The target is a bacterial RNA-binding protein AU-1/Ribonuclease E/G domain-containing protein.

Target sequence: MLEADSPHRLAWREWTTEATITRRKGCLDQEGIMDLVEYIKLPKVDTGMGFYFVEKTHALTAVDVNTGADTSMSAALKANIAMAKSLPRQLRLRGIGGQVIIDPAPMPKKDRRLLESVLKGAFRQDPVQTQILGWTALGLIELQRARTRAPLNL

Starting minibinder sequence: QRRPIVALALRAAARLLRGDAPRFDEEFAAALSQIKDPIERQEFREDVLEAILQFYRFREEIEALKERNGRVTNREFEALFDKYFRQFARQ

All structures and binding effects described here were computed rather than measured, and would need confirming by experiment.

## Variant 1

Leu17→Phe and Phe77→Asp in the binder left predicted affinity about level with the starting design, which remained the running best. In helix 1, position 17 switched from target Ile21 to Trp15. In helix 4, aspartate gave up the phenylalanine's packing against target His8, Arg9 and Trp12, while neighbouring binder Glu78 gained a salt bridge to that arginine. Gains and losses may have cancelled.

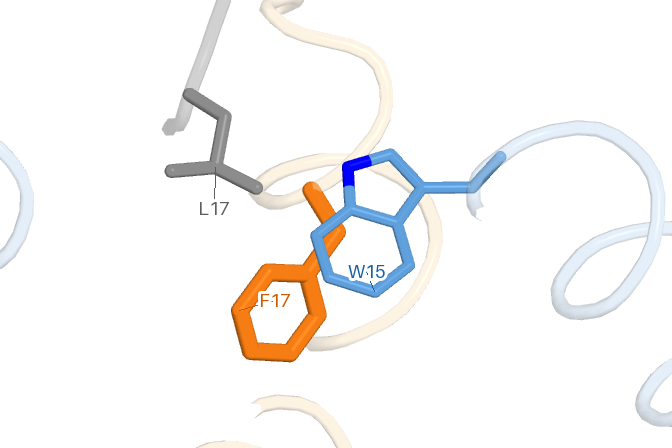
Leu17→Phe beside target Trp15, with the old binder laid onto the new pose, the old side chain gray, the new one orange and the target blue. Each close-up shows one of several predicted models, with close polar atoms joined by dashes; some don't hold up in repeat predictions, and the text doesn't count them.

## Variant 2

With Glu46→Trp and Glu50→Trp in binder helix 3, predicted affinity fell. The binder shifted, and its Trp46 reached target Leu36, Tyr39 and Ile40. However, position 46 lost its hydrogen bond to target Gln90, and position 50 its salt bridges to target Arg92 and Arg149. This arginine-rich patch seemed to suit acids better than bulky rings.

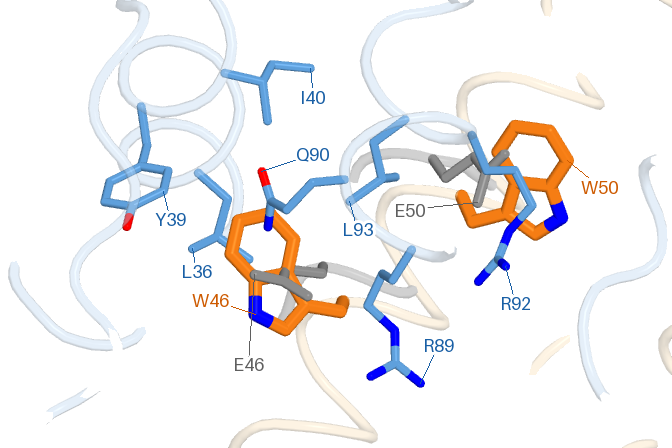
Glu46→Trp and Glu50→Trp among target Leu36, Tyr39, Ile40, Arg89, Gln90, Arg92 and Leu93.

## Variant 3

Pairing Gln54→Met with Gln87→Tyr lowered predicted affinity. Binder position 54 had only grazed target Arg149, and methionine found no lasting partner. Tyrosine at 87 traded a hydrogen bond with target Arg149 for one with Arg92, and lay against Gln125 and Pro127. These contacts did not readily explain the fall.

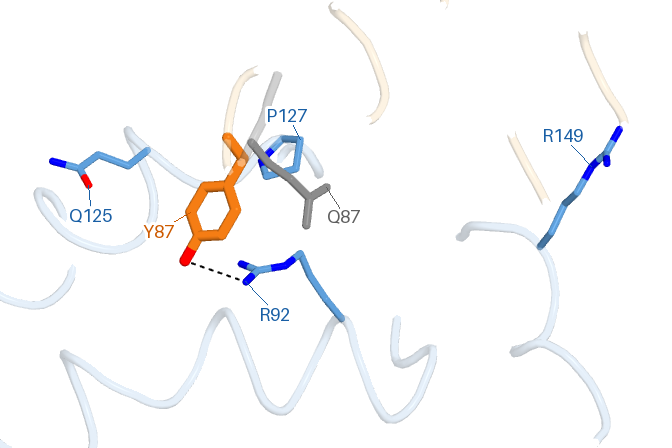
Gln87→Tyr with target Arg92, Gln125, Pro127 and Arg149.

## Variant 4

Phe77→Lys, made alone, raised predicted affinity and became part of the running best. The phenylalanine had rested on target His8, Arg9 and Trp12, whereas lysine merely brushed Trp12. The binder settled differently, with its Arg15 forming a salt bridge to target Glu14 and its Arg18 hydrogen-bonding to that residue's backbone. The benefit probably came from this repositioning, since the lysine itself touched so little.

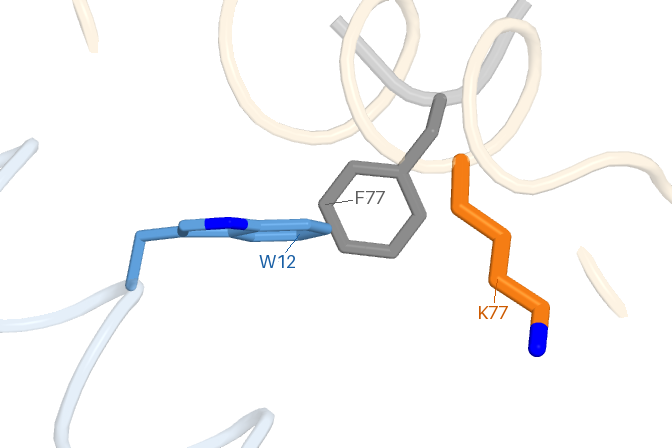
Phe77→Lys near target Trp12, with the old binder superimposed on the new pose.

## Variant 5

Arg18→Lys and Glu46→His together brought a steep fall in predicted affinity. Binder Lys18 kept the hydrogen bond to the backbone of target Glu14 but not the salt bridge. Histidine at 46 still lay against target Arg89 and Leu93, yet lacked the glutamate's salt bridge to Arg89 and hydrogen bond to Gln90. Lost charge pairing was a likely cause, though neither change was tested alone.

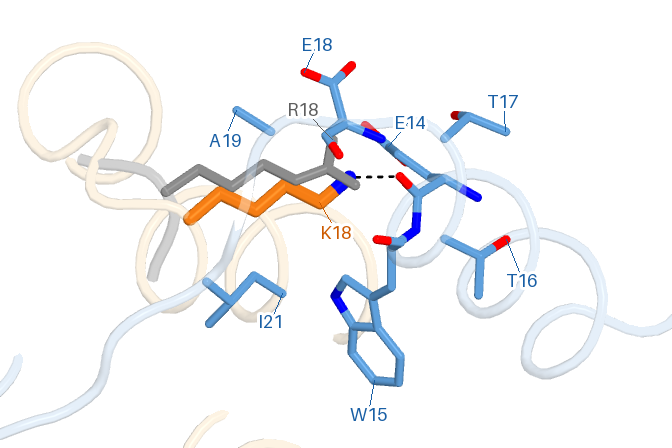
Arg18→Lys beside the target stretch from Glu14 to Ala19, and Ile21.

## Variant 6

After Ile39→Leu and Ala89→Phe, predicted affinity rose, and both changes joined Lys77 in the running best. Leucine touched target Thr47 and Gly48, as isoleucine had. In the binder's tail, alanine had scarcely reached the target, but phenylalanine nestled against its Leu2, Arg9 and Trp12. The pose moved again, bringing binder Val6 onto target Leu2 and binder Leu10 onto target Trp12. Burial of the new ring was the more plausible source of the gain, although the pair was not separated.

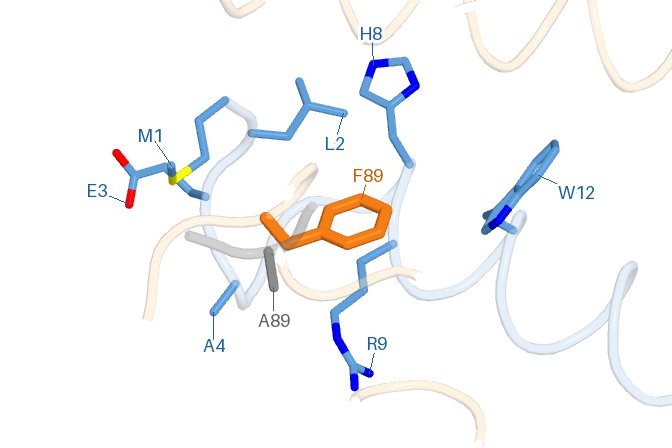
Ala89→Phe with target Met1 to Ala4, His8, Arg9 and Trp12.

## Variant 7

The changes Lys77→Trp and Gln87→Ser took predicted affinity below that of the running best. In that design's pose, binder Lys77 touched target Thr17 and formed a salt bridge with target Glu18; tryptophan leaned on target Arg13 instead. The short serine lost the glutamine's packing against target Arg92 and Pro127. Either loss could have mattered.

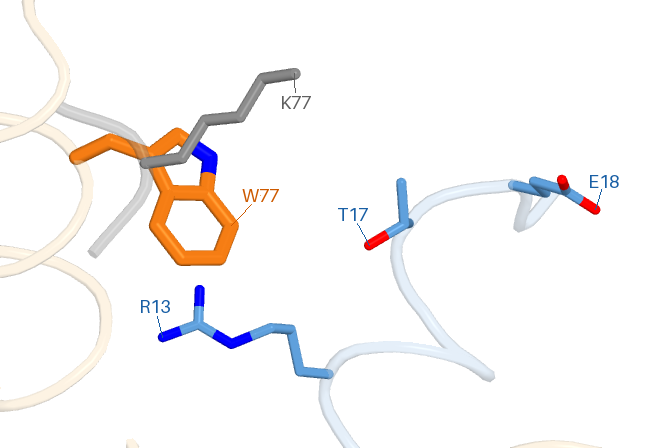
Lys77→Trp near target Arg13, Thr17 and Glu18.

## Variant 8

Phe88→Leu and Arg90→Thr altered the binder's C-terminal end, and predicted affinity dropped. The original residues had made backbone-to-backbone hydrogen bonds with target Leu2, and the arginine had also engaged target Met1, Glu3 and Ala4. Neither replacement stayed in contact. Side chains influence where a backbone lies, so these substitutions may have let the tail drift from the target's N-terminus.

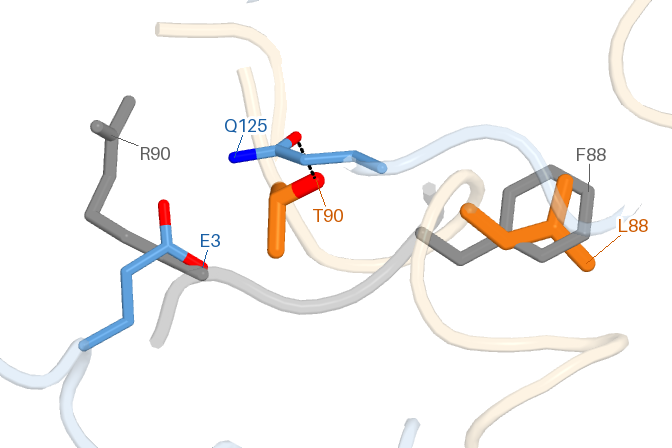
Arg90→Thr and Phe88→Leu with target Glu3 and Gln125, the old binder overlaid on the new pose.

## Variant 9

When Arg59→Trp was combined with Phe89→Gln, predicted affinity fell. From binder helix 3, Arg59 had hydrogen-bonded to the target backbone at Thr16, Thr17 and Ala19; tryptophan exchanged this for contact with target Arg23. Polar glutamine at 89 only skimmed target His8 and Arg9, giving up the ring's fit against Leu2, Arg9 and Trp12. Both changes plausibly removed useful anchors.

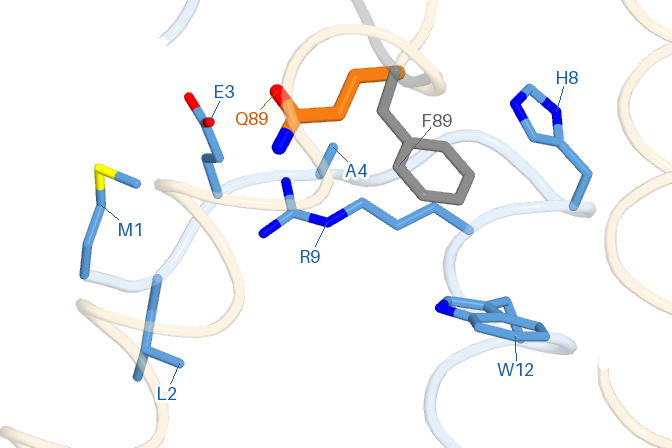
Phe89→Gln with target Met1 to Ala4, His8, Arg9 and Trp12.

## Variant 10

The single change Glu50→Asp increased predicted affinity and was carried into the running best. Shorter by a methylene group, aspartate kept the salt bridge to target Arg92 but no longer pressed against Arg92 and Leu93. Elsewhere, binder Ala7 met target Leu2 and binder Lys83 met target Pro127, while some contacts with target Arg89 disappeared. The shorter acid may have let the rest of the interface sit more comfortably without sacrificing its charge pair.

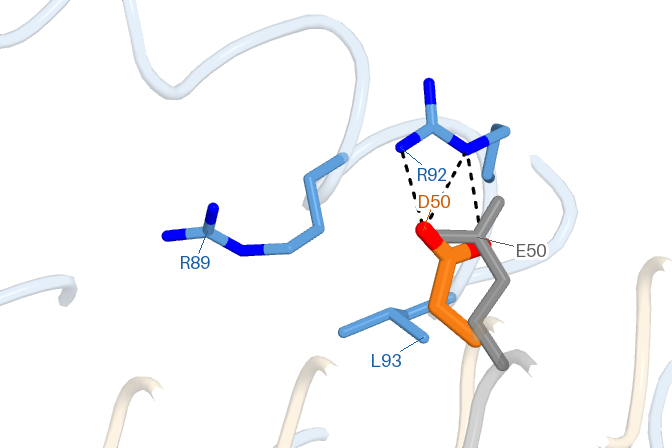
Glu50→Asp beside target Arg89, Arg92 and Leu93.

## Variant 11

Arg18→Tyr and Lys77→Tyr reduced predicted affinity. Binder Tyr18 retained contact with target Trp15, added a hydrogen bond to its backbone and reached target Ala19. Binder Lys77 had no stable partner in the running best, whereas tyrosine engaged target Arg13 and Thr17. These local gains did not account for the result, but losses elsewhere, including the hydrogen bond from binder Asp25 to target Gln30, may have contributed.

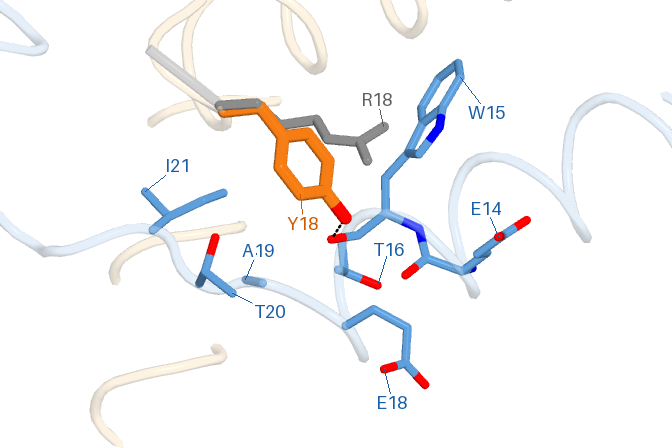
Arg18→Tyr among target residues including Glu14, Trp15, Ala19 and Ile21.

## Variant 12

Ala14→Val in binder helix 1 made no clear difference to predicted affinity and was not kept. Valine preserved the contact with target Trp15 and extended to Trp12, while binder Tyr56 parted from target Arg24. The site apparently had room for a slightly larger side chain without rewarding it.

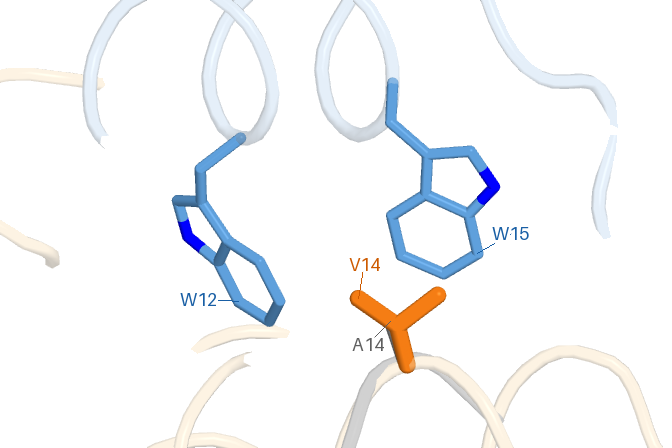
Ala14→Val next to target Trp12 and Trp15.

## Variant 13

Glu46→Trp returned, this time with Phe88→Leu, and predicted affinity declined. Tryptophan again spread over target Leu36, Tyr39 and Ile40, at the expense of the salt bridge to Arg89 and the hydrogen bond to Gln90. Binder position 88 lost its backbone bond to target Leu2, and in the altered pose binder Pro4, Val6 and Ala7 also left that leucine. Added hydrophobic contact seemed unable to repay these losses.

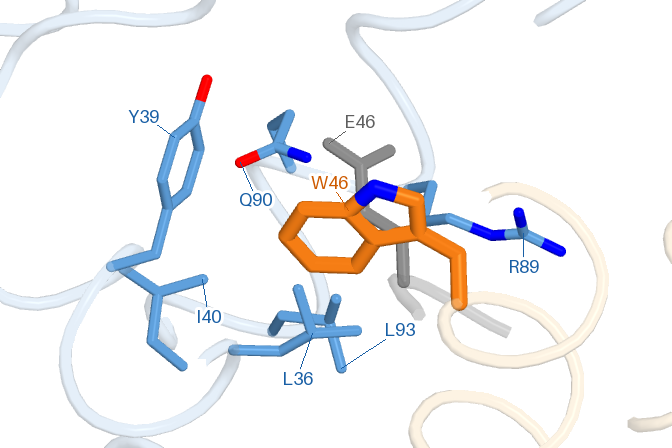
Glu46→Trp among target Leu36, Tyr39, Ile40, Arg89, Gln90 and Leu93.

## Variant 14

With Gln91→Asn at the binder's C-terminus, predicted affinity was essentially unchanged, so the running best stood. Glutamine had made no persistent contact, and asparagine only glanced off target Glu3. Swapping similar amides at the edge of the interface probably mattered little.

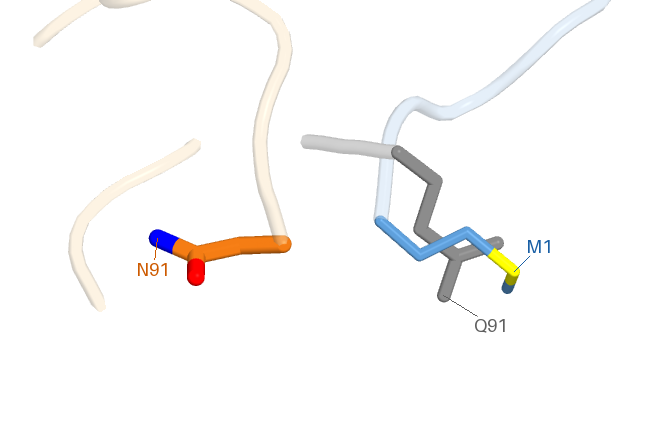
Gln91→Asn near target Met1, with the old binder superimposed on the new pose.

## Variant 15

Glu60→Arg and Glu78→Arg reversed two binder charges, and predicted affinity fell sharply. Position 60, previously unengaged, gained a hydrogen bond to the backbone of target Pro151. Position 78 lost its salt bridges to target Arg9 and Arg13 and lay against Trp12 instead, while the shifted binder lost packing around target Leu2. Placing a positive charge near those arginines was the likelier culprit, though it was not tested separately.

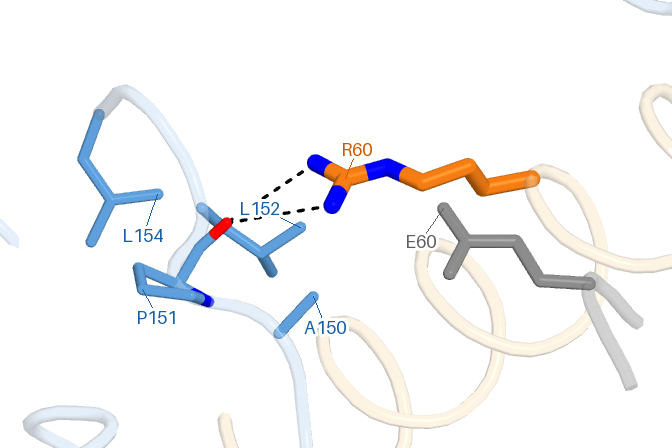
Glu60→Arg with target Ala150, Pro151, Leu152 and Leu154.

## Variant 16

Combining Phe58→Met with Tyr84→Trp lowered predicted affinity. Binder Phe58 had covered target Thr16 and Thr17, but the flexible methionine hardly reached Thr16. Tryptophan at 84 rested on target Pro127, as tyrosine had. Binder Leu17 and Phe55 also lost contact with target Trp15, suggesting looser packing along this target helix.

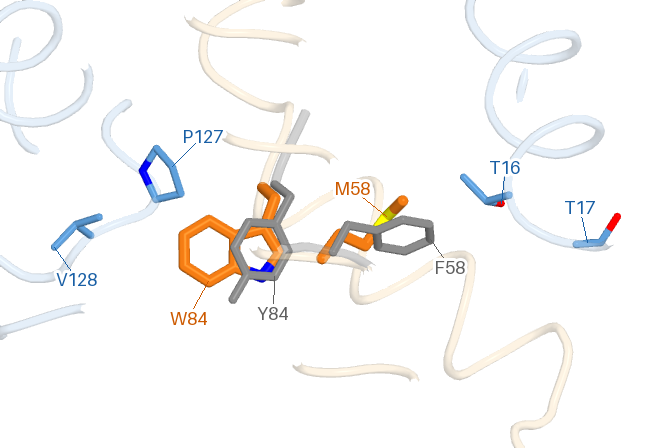
Phe58→Met and Tyr84→Trp with target Thr16, Thr17, Pro127 and Val128.

## The resulting design

Variant 10 was the best overall. It carried Ile39→Leu, Glu50→Asp, Phe77→Lys and Ala89→Phe, and its predicted affinity was far above that of the starting design, with a confidently modelled interface.

Final sequence: QRRPIVALALRAAARLLRGDAPRFDEEFAAALSQIKDPLERQEFREDVLDAILQFYRFREEIEALKERNGRVTNREKEALFDKYFRQFFRQ

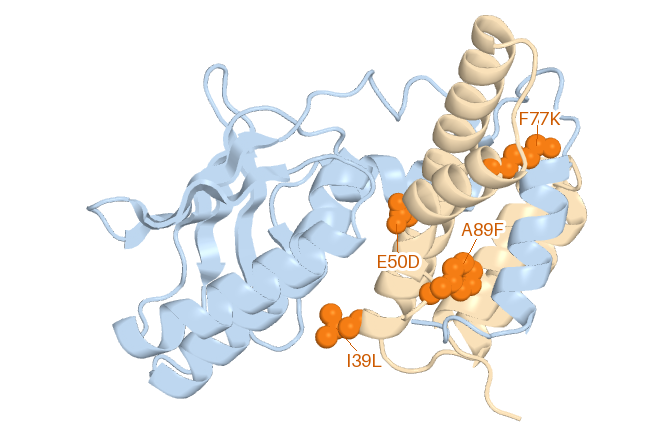
The whole final complex, with the target pale blue, the binder pale orange and the side chains that differ from the start as orange spheres.

## What the predictions favored

The predictions favored hydrophobic packing around target Leu2, Trp12 and Trp15 and the adjoining helix surface. The binder supplied it through aromatic Phe55, Phe58, Phe81, Phe85 and Phe89, supported by nonpolar residues in helix 1. Binder Phe88 and Arg90 paired with the backbone of target Leu2, and binder Arg59 bonded to the target backbone around Thr17.

Opposite the target's arginines, acids were preferred: binder Glu46 for target Arg89, the short binder Asp50 for target Arg92, and binder Glu78 for target Arg9 and Arg13. At binder position 77, lysine was favored over phenylalanine, apparently through its effect on the pose. Of the retained changes, only those at 50 and 77 were tested alone, so the other preferences were less certain.

The predictions argued against replacing those acids with aromatic or positive side chains, removing the rings at binder positions 58 and 89, or disturbing the tail's backbone pairing. They also discouraged adding bulk merely to touch more of the target, especially at the cost of a salt bridge or hydrogen bond.